The starting design was a 114-residue nanobody directed at NrdH-redoxin from Planctomycetota.

Target sequence: MKVVLYSRKGCHLCENAEEMLLFHHPAAVTVDIDTAIELKQLYSLRVPVLVIDEQVALEGNFQEHEIVRCLKTLAK

Starting nanobody: QVQLVETGGGLVQPGGSLRLSCTASGFSISLYVWTWYRQAPGKQRELVAVINKSGSMTNYTDSVRGRFTISRDNTKNMVYLQMNSLKPEDTAVYYCNVAGLDSWGQGTQVTVSS

Predicted complex (target, then binder):
């Protein structure tokens, strides 16, 4: 299972999502969208964006229980 | 630049206890979620325990729940793993790490044998 969080520095929702995600799935990879123009174009208005197995699972303002549910459901 | 040093391993009898320590140089541990992993010979490295930034939340793999305790001391820049009621199945090299980081130290060997 490949878990990626697209985020941005200084984004409060991103910081909260990152900690919640890494606590429940420490192998997750975080990607700063400001490192690439194509990521900024795709995600600037949407961060944080949780992608599991190359599919968007959650974006914007999501809660810890939603993260846990996605990890359990998509781990199948 | 970031270096992780695990200490406190050793040889112990079944039912014994050990406390592992993790030191990090070059940054403050208070900014990160921390983990302990272990790897037995011929097996994949497995997650053992995780602790959030404040230390208020912890979680464990089922085989160690109730026996192992992860903790942190942000003032000493240290992360710990207290291991009680040790079993031969706990024999492994133990590694601390920052969640999301794929850079590992040498680890510390724990051997549980009569």
């Amino acid at each position: 299972m490949k878990v990626v969080l697209y985020s941005r520095k200084g984004c409060h929702l991103c910081e909260n999502a990152e900690e919640m995600l890494l606590f429940h799935h420490p192998a997750a990879v975080t990607v700063d969208i400001d490192t690439a123009i194509e990521l900024k174009q795709l995600y600037s208005l949407r961060v944080p964006v949780l992608v599991i197995d190359e599919q968007v699972a959650l974006e914007g303002n999501f809660q810890e229980h939603e993260i846990v549910r996605c990890l359990k459901t998509l781990a199948k | 630049q970031v270096q992780l040093v695990e200490t406190g391993g050793g040889l112990v009898q079944p039912g014994g206890s050990l406390r592992l320590s993790c030191t990090a140089s070059g940054f403050s541990i208070s900014l990160y979620v921390w983990t302990w992993y272990r790897q037995a010979p011929g097996k994949q490295r497995e997650l053992v325990a995780v602790i959030n930034k404040s230390g208020s939340m912890t979680n464990y793999t089922d085989s160690v729940r109730g026996r192992f305790t992860i903790s942190r001391d942000n003032t000493k820049n240290m992360v710990y793993l207290q291991m009680n009621s040790l079993k031969p199945e706990d024999t492994a090299v133990y590694y601390c790490n920052v969640a999301g980081l794929d850079s590992w130290g040498q680890g510390t060997q724990v051997t549980v044998s009569s």

The nanobody sat against a target helix bearing E19, L22 and F23, and against P26 in the loop beyond it. Its V33, in CDR1, lay against E19 and L22. In CDR2, V50, N52, M57 and N59 gathered around F23, while K53 rested on E19 and formed a hydrogen bond to it involving the backbone. Target P26 was enclosed by nanobody T35, framework L47, V50 and CDR3 residue A99, which also reached L22. Nanobody G100 made a backbone-to-backbone hydrogen bond with P26.

Residues are numbered sequentially along each chain, without an antibody numbering scheme. All structures and effects described here are predictions from a structural model, unverified by experiment. Each candidate was made from, and compared with, the working design, meaning the best one up to that point.

## Candidate 1: positions 33, 58 and 99

The V33T/T58N/A99S variant was assessed first, and its predicted binding was much weaker than that of the starting design. The model could not place it reliably. V33 and A99 had both offered nonpolar surface to target L22, so adding hydroxyl groups there may have been costly. T58 had only grazed F23. The three effects could not be separated, and the starting design was kept.

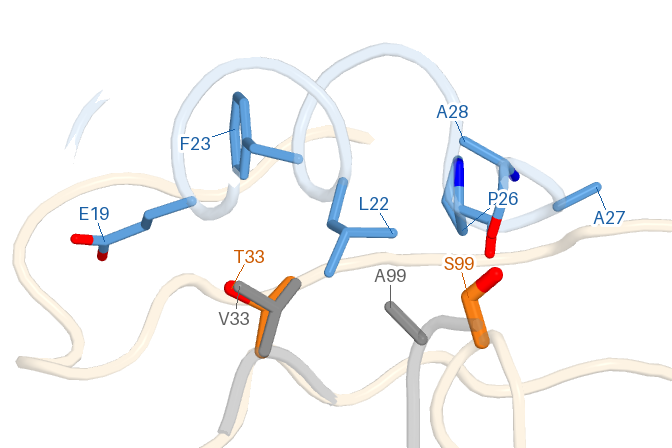
V33T and A99S are overlaid on the earlier pose near target E19, L22 and P26, with old side chains gray, new ones orange and target residues blue. Each close-up shows one of several predicted models, with close polar atoms joined by dashes; the discussion ignores those that don't recur across predictions.

## Candidate 2: positions 50, 53 and 100

Predicted binding under V50I/K53G/G100R was severely impaired. No dependable pose emerged. The replacements enlarged the valine between target F23 and P26, removed the lysine side chain at target E19, and put a long charged group on the residue bonded to P26. Any of these could have contributed, and none was kept.

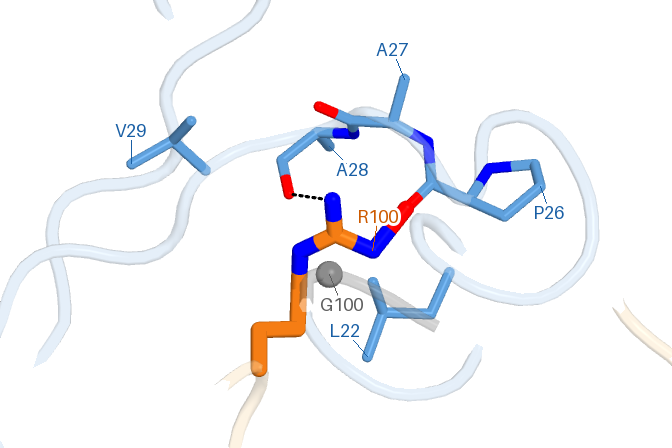
G100R is shown beside target L22, P26 and A28.

## Candidate 3: positions 50, 59 and 99

The sequence containing V50N/N59A/A99Q was predicted to bind far more loosely. Its position on the target was uncertain. Polar amides replaced V50 and A99, which had lain against the nonpolar F23, P26 and L22, and burying an amide without hydrogen-bond partners is generally unfavorable. N59A also shortened a neighbor of F23. The candidate was dropped.

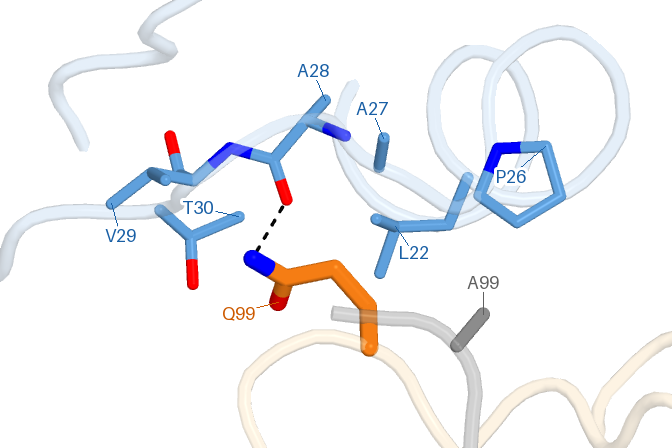
A99Q is shown near target L22, P26 and T30.

## Candidate 4: positions 57 and 58

For M57V/T58V, computed binding was weaker than that of the working design. The model settled on no clear arrangement. A short, branched valine may have failed to reach target F23 as the flexible M57 had, although T58V, at the edge of that contact, could also have mattered. Neither replacement was retained.

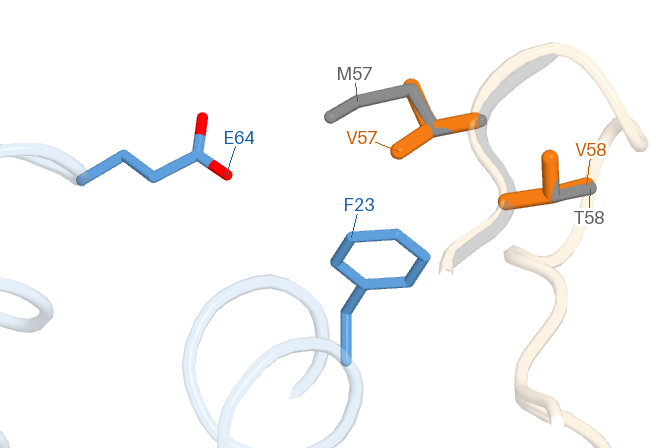
M57V and T58V are overlaid on the earlier pose near target F23 and E64.

## Candidate 5: position 34

Modelled binding under W34M was improved. Neither tryptophan nor methionine made lasting contact with the target, so the contacts did not explain the gain. This CDR1 position usually faces the nanobody core, and an indirect effect on its neighbors V33 and T35 was one possibility. W34M entered the working design.

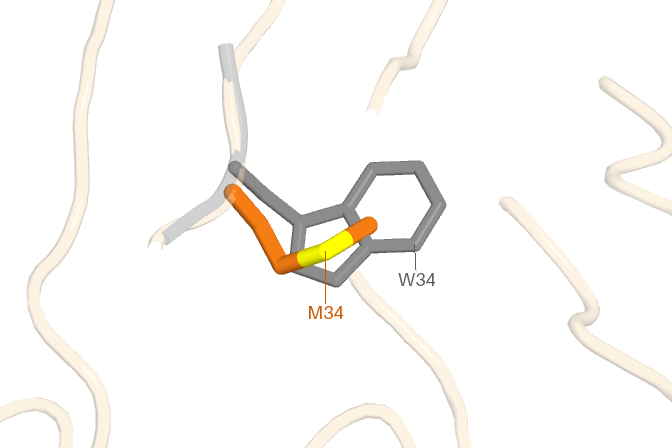
W34M is shown with no target residue close enough to be drawn.

## Candidate 6: positions 33 and 34

The sequence containing V33L/M34P was expected to bind much more loosely. L33 kept the valine's contacts with target E19 and L22 and also reached F23, but the backbone hydrogen bond between nanobody G100 and target P26 disappeared. P34 stayed clear of the target, though proline can distort a strand by restricting its backbone. The pair was discarded.

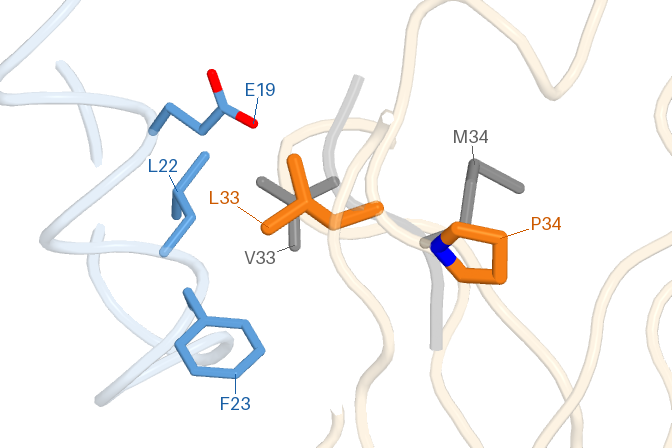
V33L and M34P are shown with target E19, L22 and F23.

## Candidate 7: position 33

With V33L alone, predicted binding was again far weaker than that of the working design. Leucine once more extended to target F23, and this time nanobody K53 lost its hydrogen bond to E19. Leucine was thus enough for a large loss without the proline. Its extra bulk probably shifted the surrounding fit, costing more than the added contact supplied. V33 stayed.

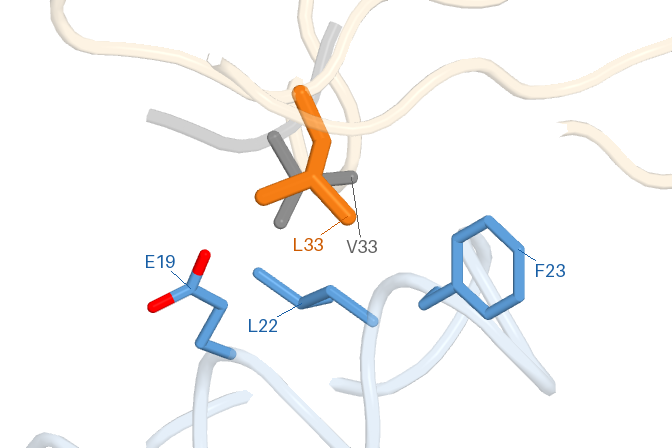
V33L is shown against target E19, L22 and F23.

## Candidate 8: position 100

Computed binding under G100I was sharply impaired. Glycine had bonded to the backbone of target P26, whereas the isoleucine variant could not be positioned with confidence. A bulky side chain branching right beside the backbone may have been hard to fit into this part of CDR3. The replacement was set aside.

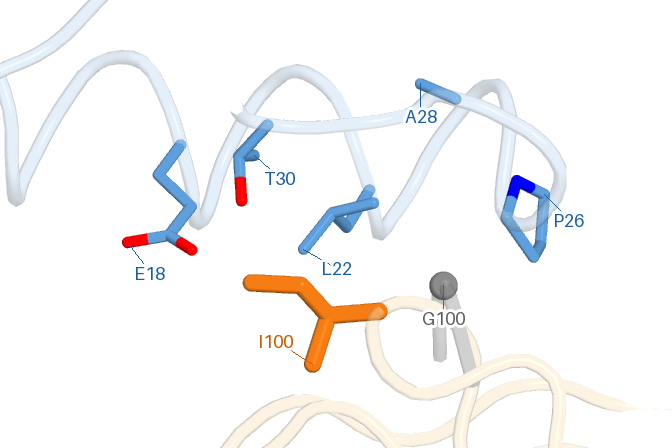
G100I is shown near target E18, L22 and P26.

## Candidate 9: positions 31 and 57

The sequence containing L31D/M57R was predicted to bind more tightly. R57 still lay against target F23, as methionine had, and added a salt bridge to E64 on another target helix. Arginine suited this spot chemically, with a hydrocarbon stem for the aromatic ring and a positive tip for the acid. Position 31 had no persistent target contact before or after. The salt bridge was the likelier explanation, but it was not tested separately, and both replacements were carried forward.

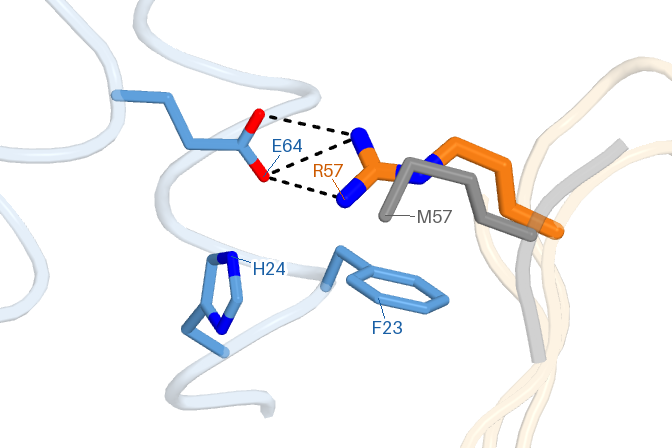
M57R is shown with target F23, H24 and E64.

## Candidate 10: positions 51 and 57

For I51L/R57Y, modelled binding was much weaker than that of the working design. The pose became unreliable. Tyrosine lacked the positive charge that had paired with target E64, and its rigid ring may have fitted poorly beside F23. I51 had only brushed F23, but replacing it could have disturbed CDR2 from within. The working design stood.

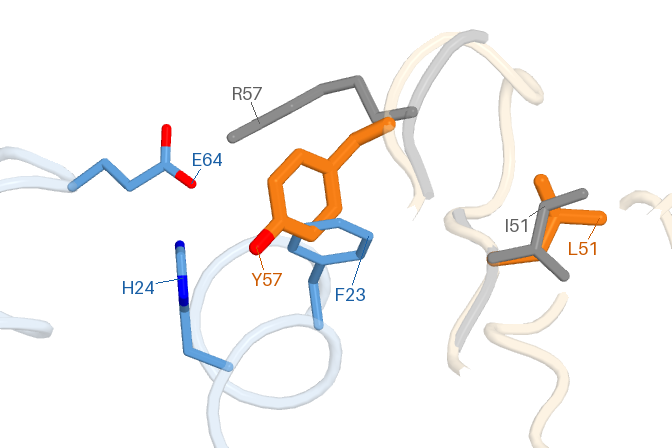
R57Y and I51L are overlaid on the earlier pose near target F23, H24 and E64.

## Candidate 11: position 100

Predicted binding under G100K was essentially preserved. The backbone hydrogen bond to target P26 gave way to a salt bridge with target E18, and the exchange appeared roughly even. Unlike isoleucine, lysine is unbranched and could carry a charge out to the acidic helix. With no clear gain, it was not adopted at this step.

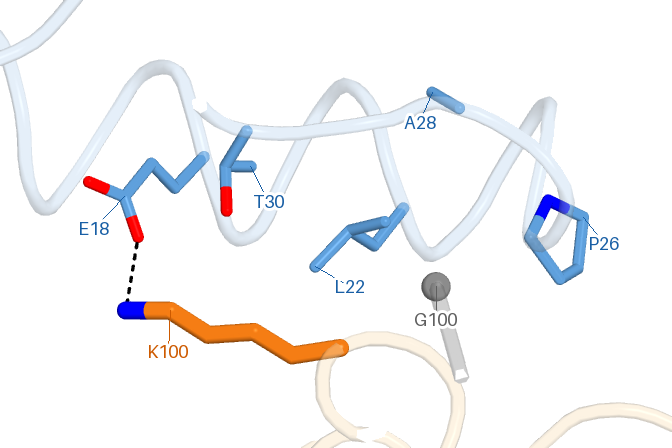
G100K is shown near target E18, L22 and P26.

## Candidate 12: positions 52 and 59

The sequence containing N52D/N59G was computed to bind more loosely. Both asparagines had rested on target F23. D52 now put a negative charge close to target E19, and G59 retained only a glancing contact with F23. Repulsion and lost packing were both plausible causes, and the asparagines were kept.

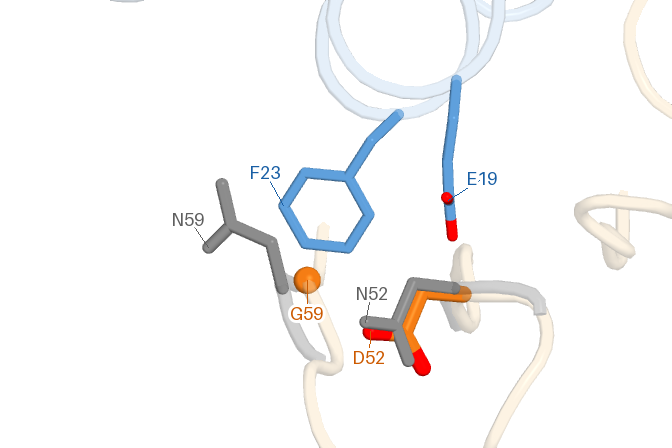
N52D and N59G are shown beside target E19 and F23.

## Candidate 13: position 28

For S28T, predicted binding was on par with that of the working design. This CDR1 position had no sustained target contact as either serine or threonine, consistent with an added methyl group making little difference. S28 remained.

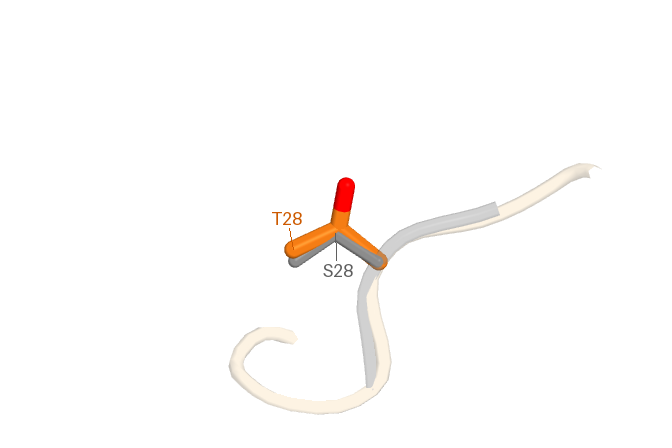
S28T is shown with no target residue within drawing range.

## Candidate 14: positions 35, 53 and 58

Expected binding under T35N/K53R/T58P was greatly impaired. R53 maintained the lysine's packing and hydrogen bond with target E19, and P58 skimmed F23 as threonine had. The visible change was at position 35, where asparagine largely lost the threonine's contact with target P26. That loss, or backbone strain from proline, may have been responsible. All three were left behind.

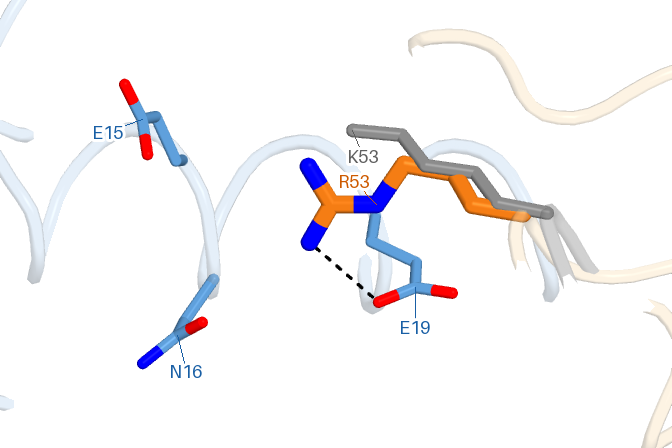
K53R is shown near target E15, N16 and E19.

## Candidate 15: positions 33, 50 and 52

The sequence containing V33M/V50S/N52H was predicted to bind far more loosely. The model found no trustworthy placement. Methionine lengthened the side chain facing target E19 and L22, serine removed nonpolar surface from F23 and P26, and histidine put a larger group beside F23. Together they probably spoiled the fit around the helix, and the candidate was rejected.

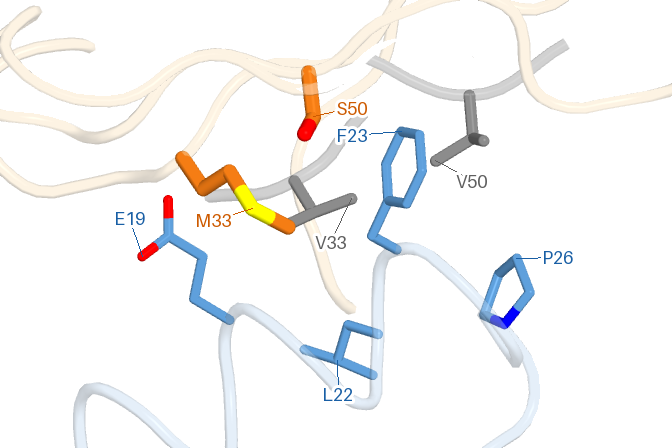
V33M and V50S are shown with target E19, L22, F23 and P26.

## Candidate 16: positions 50 and 52

For V50L/N52D, computed binding was much weaker than that of the working design. Its docking was again uncertain. Leucine kept position 50 nonpolar but changed the shape presented to target F23 and P26, while aspartate may have repelled E19, as suggested by candidate 12. Neither was carried forward.

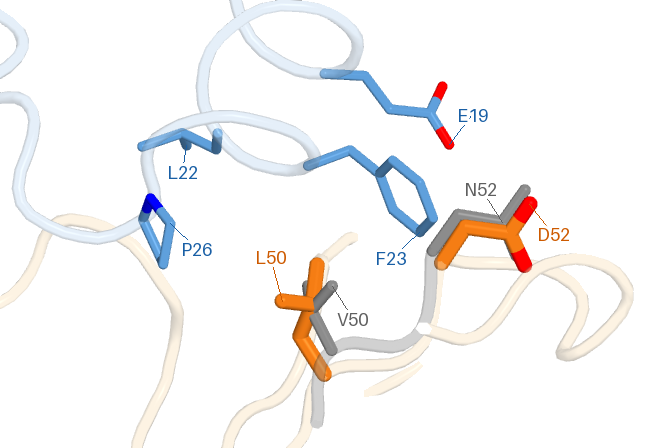
V50L and N52D are shown near target E19, F23 and P26.

## Candidate 17: positions 59, 100 and 102

Predicted binding under N59S/G100K/D102N was improved. S59 preserved the contact with target F23. In place of glycine's bond to P26, K100 formed a salt bridge with E18 and also lay against L22. Position 102 made no stable target contact, though removing its negative charge may have helped near an acidic surface. Because G100K alone had been neutral, the gain seemed to depend on one or both companions. All three joined the working design.

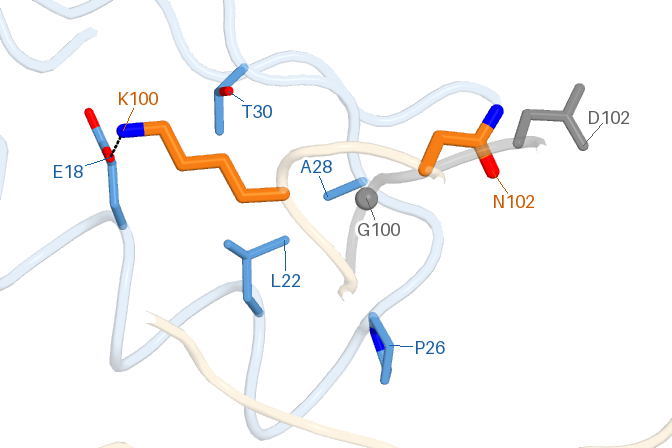
G100K and D102N are shown with target E18, L22 and P26.

## The resulting design

Candidate 17 was the best overall, carrying L31D/W34M/M57R/N59S/G100K/D102N. It had a confidently modelled interface and was predicted to bind far more strongly than the start.

Final nanobody: QVQLVETGGGLVQPGGSLRLSCTASGFSISDYVMTWYRQAPGKQRELVAVINKSGSRTSYTDSVRGRFTISRDNTKNMVYLQMNSLKPEDTAVYYCNVAKLNSWGQGTQVTVSS

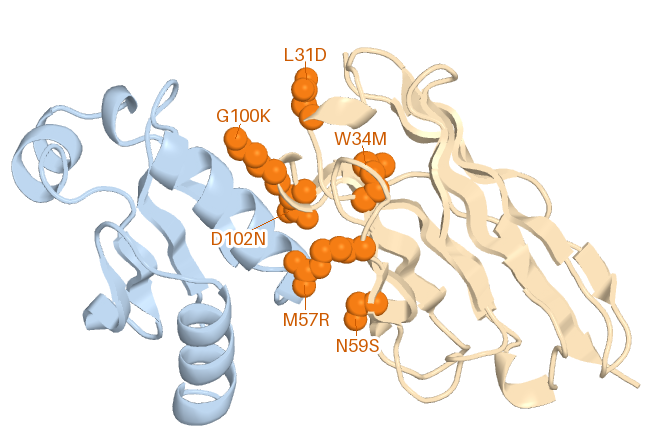
The final complex is shown with the target pale blue, the nanobody pale orange and the side chains that differ from the start as orange spheres.

## What the predictions favored

The predictions favored compact side chains over the target's nonpolar L22, F23 and P26. Nanobody V33, T35, V50 and A99, together with L47, carried this center, with neutral N52 and S59 alongside F23. At the acidic rim, they favored long, positive side chains: K53 at target E19, R57 between F23 and E64, and K100 reaching E18, the last a gain only in combination. Away from the interface, methionine was preferred to tryptophan at nanobody position 34.

The clearest replacements to avoid were leucine at nanobody position 33 and isoleucine at 100, each strongly unfavorable alone. Evidence from combined replacements, and therefore less certain, also argued against changing V50, adding polar groups at 99, placing an acid at 52 near target E19, using valine or tyrosine at 57, and introducing proline at 58.